Engineer: An asparagine near the end of a helix stands out in this mostly helical site. The target is a coil containing protein from unclassified Caudoviricetes, and the binder is a nanobody, numbered sequentially rather than by an antibody scheme.

Target sequence: MTKLYRSHKLALATPMNRIDYNIYRGWELPSNENGSDEGYLVEYLDSGEPNHPEHKGYISWSPKGVFDSGHSEEREDLKGRLIKESECLEDKINNLGIMLNKGKPDFIDTKHWELMVNQHVYMFSYHEILIKRIKLLS

Starting nanobody: QVQLVETGGGLVQPGGSLKLSCAASGSTISDDIVGWYRQAPGKQRELVATMPSSGTIYSEDSVKGRFTISRDNAKNTVYLQMNSLKPEDTAVYYCNAADISYGVRLYWGQGTQVTVSS

Computed backbone of the complex, before any changes:
Amino acid sequence: MTKLYRSHKLALATPMNRIDYNIYRGWELPSNENGSDEGYLVEYLDSGEPNHPEHKGYISWSPKGVFDSGHSEEREDLKGRLIKESECLEDKINNLGIMLNKGKPDFIDTKHWELMVNQHVYMFSYHEILIKRIKLLS
Amino acid sequence: QVQLVETGGGLVQPGGSLKLSCAASGSTISDDIVGWYRQAPGKQRELVATMPSSGTIYSEDSVKGRFTISRDNAKNTVYLQMNSLKPEDTAVYYCNAADISYGVRLYWGQGTQVTVSS
Repeated sequence: MTKLYRSHKLALATPMNRIDYNIYRGWELPSNENGSDEGYLVEYLDSGEPNHPEHKGYISWSPKGVFDSGHSEEREDLKGRLIKESECLEDKINNLGIMLNKGKPDFIDTKHWELMVNQHVYMFSYHEILIKRIKLLS
Repeated sequence: QVQLVETGGGLVQPGGSLKLSCAASGSTISDDIVGWYRQAPGKQRELVATMPSSGTIYSEDSVKGRFTISRDNAKNTVYLQMNSLKPEDTAVYYCNAADISYGVRLYWGQGTQVTVSS
């Protein structure tokens, strides 16, 4: 039975279009692929056997849209981590708000809906605090 | 920047009625999720009623059938009609508006006191 999973692996990514990655691997670009497609050379340090002598991890190529939809930049400093946290929270606030704005569906009981409405308000408060913390580090 | 101002609070006898108004200025709230909350002394603020821009009105069980949230988008105003008031409804009532269309902003009014006493 097929089940939904979310990946949590770290990846190194270097901007590289499709043709440049194929050249890097010593491969010929398949005739049905567009060499100018934007993307990344992606390296997984904790997944699979290395497959290129210049890399410690497993490398592959990913289209830019596919990679960006599933990954976000890992930041090393406190301010950077807070900025990323606030951006992620902002997306969650917007997504929950869109759902709330459509009204309660029949399969959600009223008590659960009340918790979702309250959760949304608390998420705004959390976001406000993150913004204030970021401002203090600026 | 949206500014919310509540009016209509006051002293009322048990069984009485009040209609609270929350006038918005600075931007329209017609697409916002709007709500009324209340906070009694020594208690946490609690949801009373909420109204998405589309969809079903929600009212907290203790006020269901007695309080009705509504909005008039032409006047940029949210209302709370409060009927059959009880002493336990005594609280400061706050309106809010959540703007999720561009950026993340939650606006609160400063509140209006409702006191229900014999």

How do they meet?

Analyst: All structures and outcomes here are computed, not measured, and real binding may differ. That asparagine, target N101, is touched by binder I33 in CDR1 and P52 in CDR2, and hydrogen bonds with binder S53 and S54. Binder Y58 lies against target T110, W113 and E114. From CDR3, I100 covers target G97 and I98, while A98, V104 and L106 gather around target F124.

Engineer: What does I33S+R105W do?

Analyst: It is predicted to be strongly deleterious. Binder I33 rests on target G97, L100 and N101, whereas R105 in CDR3 only grazes target F124. The variant has no reliable placement, so its contacts are unknown. Serine may strip away useful nonpolar surface, though the bulky tryptophan could also be responsible.

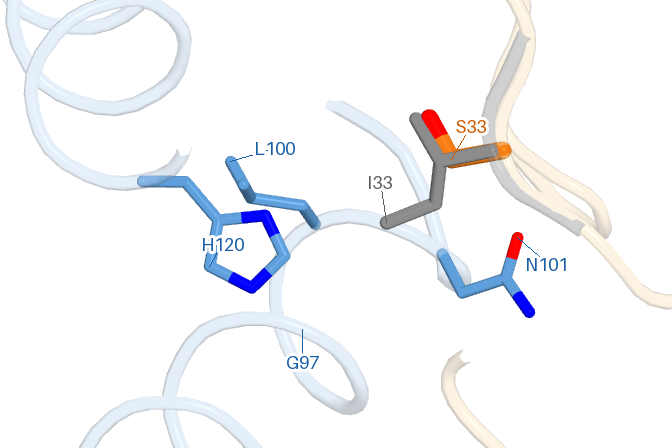
I33S is overlaid on the earlier pose near target G97, L100 and N101, with the old side chain gray, the new one orange and target residues blue. In every panel, a dashed line is a polar contact in that particular model; some don't hold up in repeat predictions, and the text doesn't count them.

Engineer: And D99T+I100V+L106A, all in CDR3?

Analyst: That scores below the start, which remains the current lead. Binder D99 hardly reaches target F124, but I100 covers target G97 and I98, and L106 lies on target V121 and F124. The new pose is uncertain. Shortening two hydrophobic side chains together plausibly loosens the loop's fit.

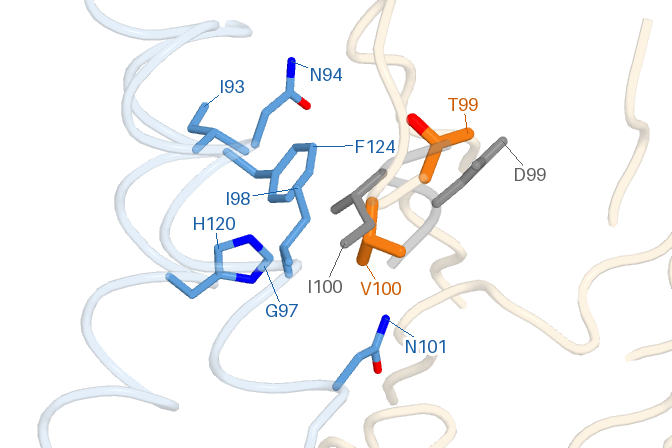
I100V and D99T are shown with target G97, I98 and F124.

Engineer: How does T56S+S101G+G103S fare?

Analyst: It is predicted to boost binding and becomes the current lead. In CDR3, S101 has no steady contact, while its replacement G101 makes a backbone hydrogen bond to target N94. Glycine's flexibility may let the loop approach the helix, although no mutation is isolated. Binder residue 56 in CDR2 skims target G103 either way. Binder residue 103 gives up faint contact with target E90 and N94, and binder V104 leaves target H127.

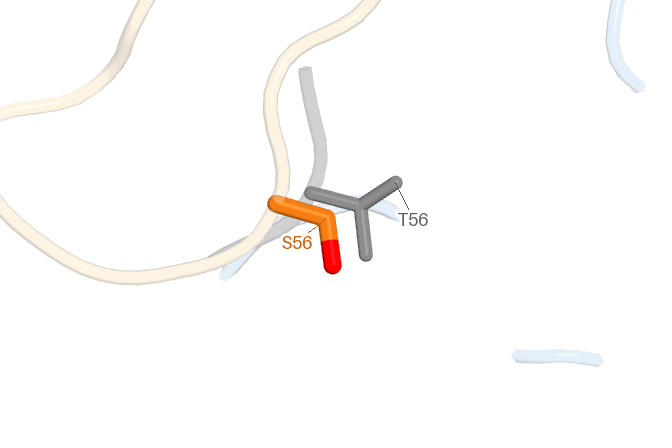
T56S is shown with no target residue close enough to draw.

Engineer: What about P52Y+Y58I+I100T?

Analyst: This trial is predicted to bind far worse, and no dependable pose emerges. It alters the binder's P52 contact with target N101, removes the Y58 hydroxyl that bonds to target E114, and puts a polar group where I100 meets target G97. Any of these could contribute.

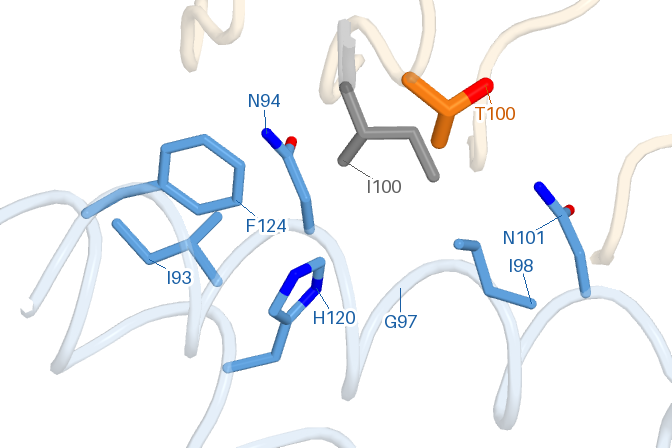
I100T is overlaid on the earlier pose beside target N94, G97 and I98.

Engineer: And P52Y+S53A?

Analyst: That pair is predicted to be beneficial and is carried forward. Where proline touches target N101, binder Y52 reaches target L100, V117 and H120 and hydrogen bonds to the histidine. Tyrosine seems suited to this spot, offering a ring for the nonpolar side chains and a hydroxyl for the polar one. Binder A53 loses serine's side-chain bond to target N101, but keeps the backbone bond and sits against it.

The pose also shifts. The backbone of binder D31 now bonds to target N101, and binder S54 bonds to the backbone of target L100. Framework L47 moves from target V117 to V121, and binder I33 leaves target G97 and N101. Since P52Y also appears in the previous trial, its effect probably depends on the accompanying mutations.

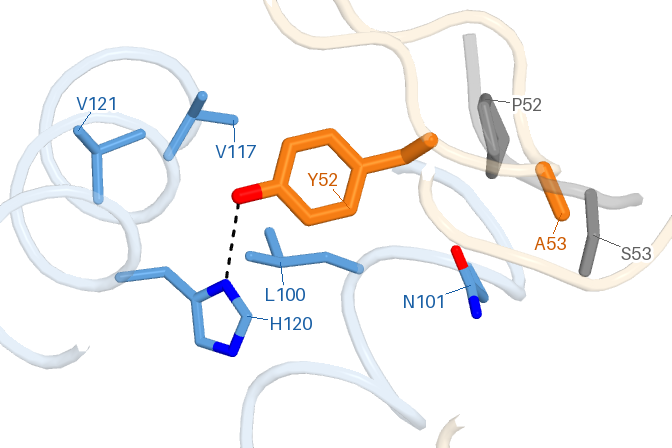
P52Y and S53A are shown with target L100, N101, V117 and H120.

Engineer: What comes of T28S+I100V?

Analyst: It is predicted to be neutral, so the current lead stays. Binder residue 28 in CDR1 has no stable contact in either form. Binder I100 now spans target N94, G97 and I98, while the shorter valine retains only G97, apparently at little cost.

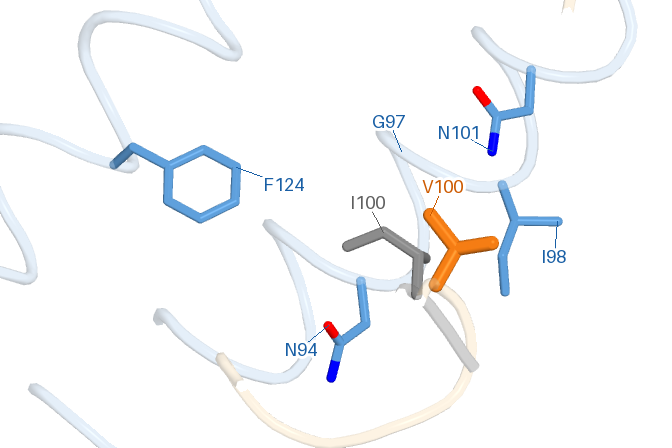
I100V is shown beside target N94, G97 and I98.

Engineer: How about Y52H+S56L+S103R?

Analyst: Predicted binding drops sharply, and the variant cannot be placed with confidence. Histidine may fall short of binder Y52's reach to target L100, V117 and H120. Leucine lacks the hydroxyl of binder S56, which in the current lead hydrogen bonds to target W113. Arginine adds bulk where binder S103 just brushes target E90 and N94.

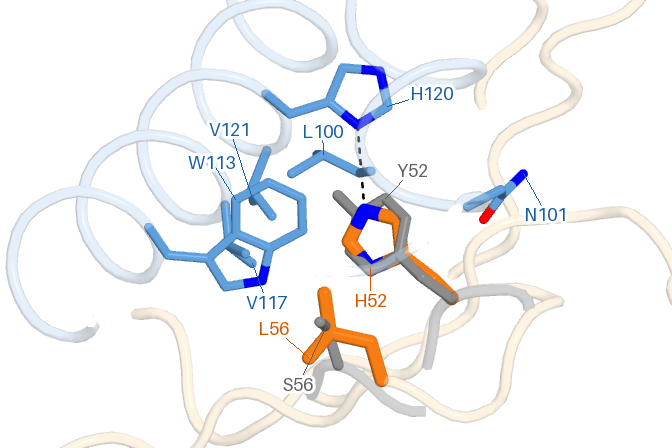
Y52H and S56L are shown with target L100, W113, V117 and H120.

Engineer: What does Y52F+S54R give?

Analyst: It scores far below the current lead. Binder F52 still lies against target L100, V117 and H120, and adds N101, but cannot hydrogen bond to the histidine. Binder R54 stretches along target N101, K102 and G103, without serine's bonds to the backbone of target L100 and N101. Binder V104 and L106 gain contact with target H127 and F124, respectively. Extra packing apparently cannot replace the lost hydrogen bonds, though either mutation might dominate.

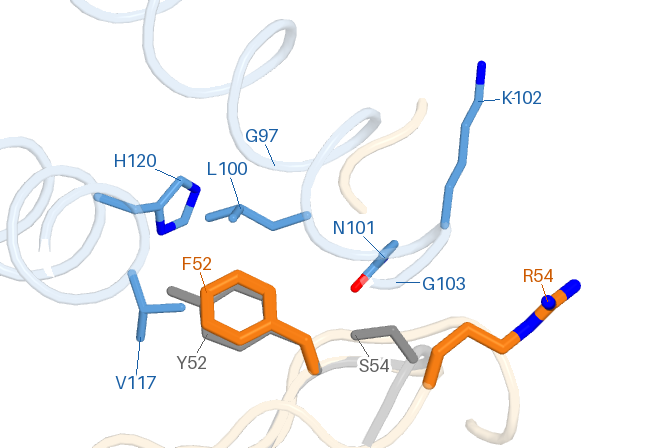
Y52F and S54R are shown with target L100, N101, K102, G103 and H120.

Engineer: And A53F+S54M+S103Y?

Analyst: These are predicted to diminish binding greatly, leaving no trustworthy pose. Binder A53 and S54 hold their backbones close to target N101, so larger side chains may crowd that turn. Methionine also removes the hydroxyl that bonds to the backbone of target L100. The effect of tyrosine at binder position 103, at the fringe of the interface, cannot be separated.

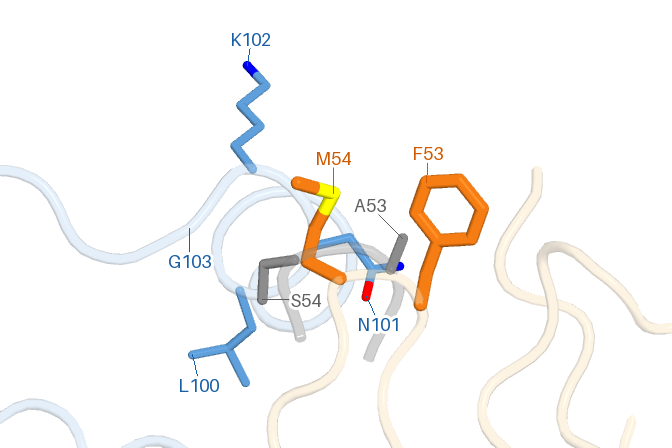
S54M and A53F are shown with target L100, N101, K102 and G103.

Engineer: Where does S54F+Y58R land?

Analyst: Far below the current lead, with its placement unresolved. Phenylalanine cannot reproduce binder S54's side-chain bond to the target backbone. Binder Y58 in CDR2 now rests on target N118 and V121, where a flexible, charged arginine may be a poor substitute for a ring.

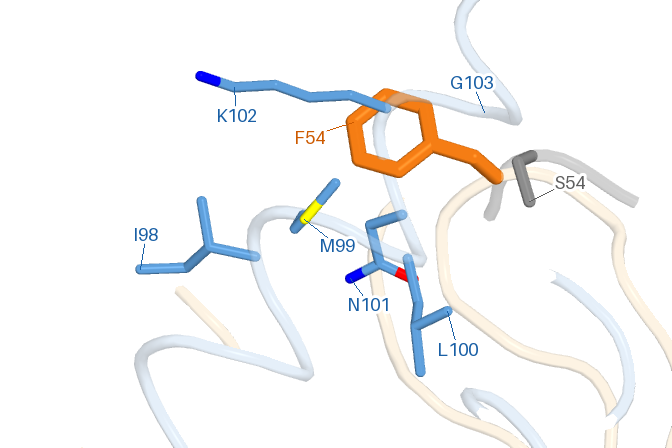
S54F is overlaid on the earlier pose near target L100, N101 and K102.

Engineer: What happens with D31Y+S54E+I100D?

Analyst: The combination is predicted to be highly deleterious, and its contacts cannot be assigned. Binder D31 bonds to target N101 through its backbone, which tyrosine could in principle retain. The new acids look more suspect: binder E54 would face backbone carbonyls around target L100, and binder D100 would bring a charge against nonpolar target G97 and I98.

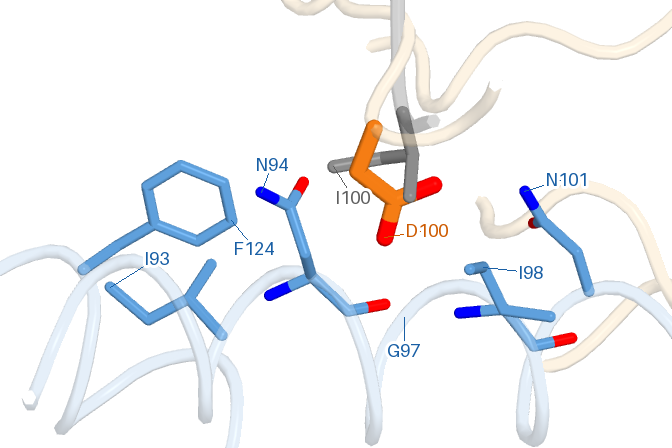
I100D is overlaid on the earlier pose beside target N94, G97 and I98.

Engineer: How does T50S+D99E+I100V compare?

Analyst: It is predicted to bind better and becomes the current lead. Binder residues 50 in CDR2 and 99 in CDR3 make no lasting contact before or after. Binder V100 here keeps isoleucine's contacts with target N94, G97 and I98. Binder G101 regains its backbone bond to target N94, and binder V104 also settles against that residue. Because I100V appears in a neutral trial too, the other mutations may help seat the loop indirectly, but their contacts do not explain the gain.

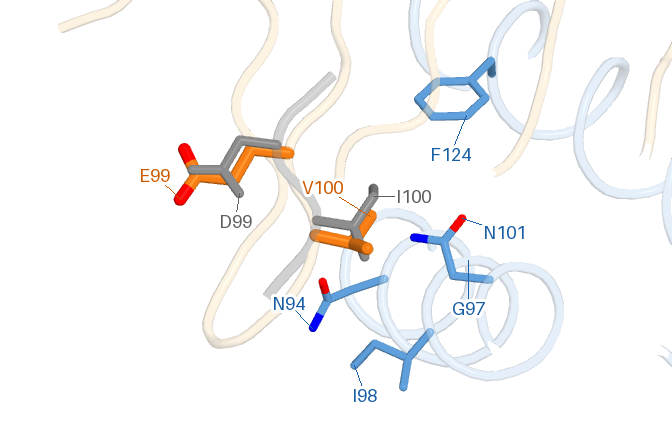
I100V and D99E are shown with target N94, G97, I98 and F124.

Engineer: What about Y58R+S103R?

Analyst: It is predicted to diminish binding. Binder R58 keeps tyrosine's contacts with target N118 and V121 and adds a hydrogen bond to N118, while binder residue 103 still only grazes target N94. Target F124 loses binder V104 but gains binder A98 and L106. These contacts offer no clear reason for the decline.

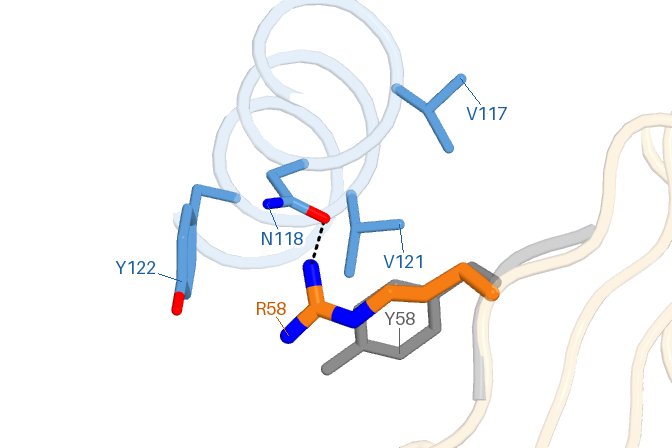
Y58R is shown with target V117, N118, V121 and Y122.

Engineer: And Y52K+S54M+A98D?

Analyst: A large loss of binding is predicted, with no settled pose. Lysine removes the binder's ring from target L100 and H120, and methionine removes the S54 hydroxyl. Aspartate puts a charge where binder A98 lightly meets hydrophobic target F124. Each is a plausible cost.

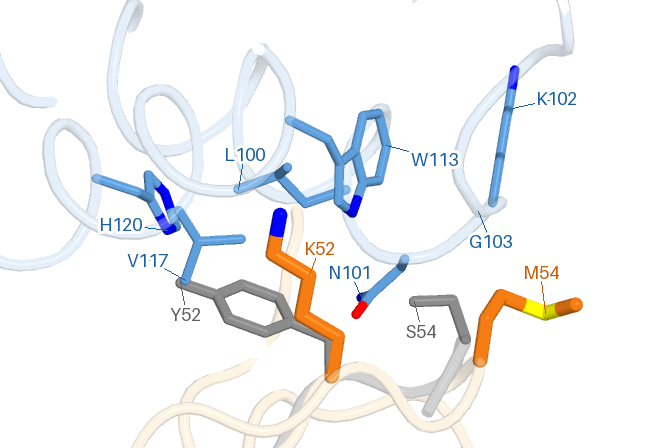
Y52K and S54M are overlaid on the earlier pose near target L100, N101 and H120.

Engineer: What does Y52S+S54N+I57L do?

Analyst: It scores far below the current lead. Binder S52 touches target N101 instead of L100 and H120, and binder N54 bonds to the backbone of target K102 instead of L100 and N101. Binder residue 57 loses its slight contact with target V117. The pose shifts, returning binder I33 to target G97, L100 and N101, while binder L47, A53 and S56 lose contacts with target V121, N101 and W113, respectively. This partial return to the starting arrangement suggests that Y52 and S54 help hold the newer one.

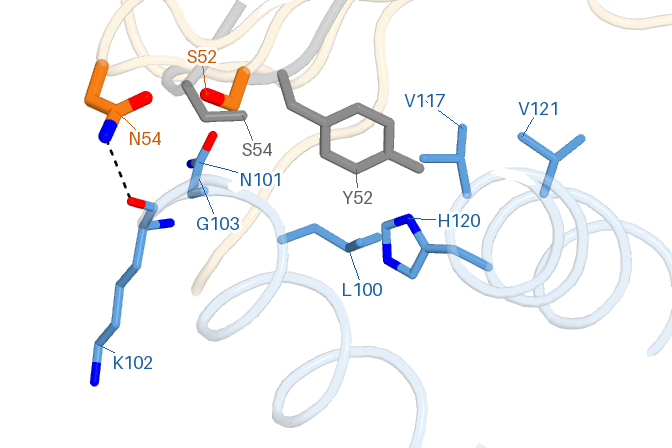
Y52S and S54N are shown with target L100, N101, K102 and H120.

Engineer: Which design is best overall?

Analyst: The one carrying T50S+P52Y+S53A+T56S+D99E+I100V+S101G+G103S. It is predicted to bind far better than the start, with a confidently modelled interface.

Final nanobody: QVQLVETGGGLVQPGGSLKLSCAASGSTISDDIVGWYRQAPGKQRELVASMYASGSIYSEDSVKGRFTISRDNAKNTVYLQMNSLKPEDTAVYYCNAAEVGYSVRLYWGQGTQVTVSS

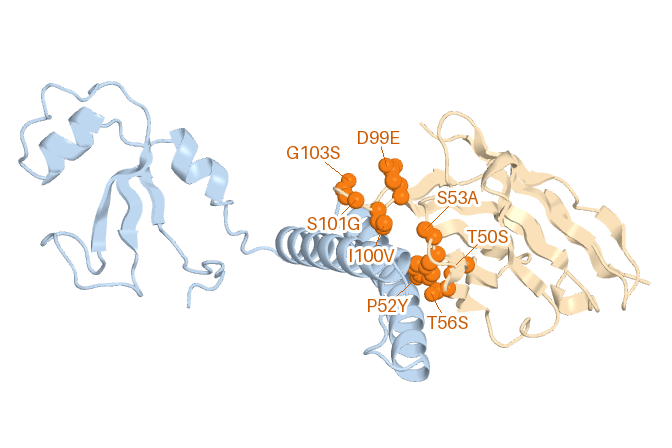
The final complex shows the target in pale blue and the binder in pale orange, with side chains that differ from the start as orange spheres.

Engineer: So what does this target want from a binder?

Analyst: The predictions favor backbone hydrogen bonds to target N101 from binder D31, A53 and S54, with small side chains at 53 and 54 and the serine hydroxyl reaching the backbone of target L100. They favor tyrosine at binder position 52 to cover target L100 and bond to H120. Binder S56 bonds to target W113, binder Y58 and L47 cover target V121, and framework R45 forms a salt bridge with target E128.

In CDR3, they favor valine or isoleucine at 100 against target G97 and I98, glycine at 101 bonding to target N94, and a nonpolar V104 against target I93 and F124.

They disfavor replacing binder Y52, enlarging S54, making position 100 polar or charged, and putting arginine at 58 or 103. All those mutations come in combinations, so individual blame is an inference. The most repeated warning concerns binder Y52 and S54: every trial replacing either is predicted to bind far worse.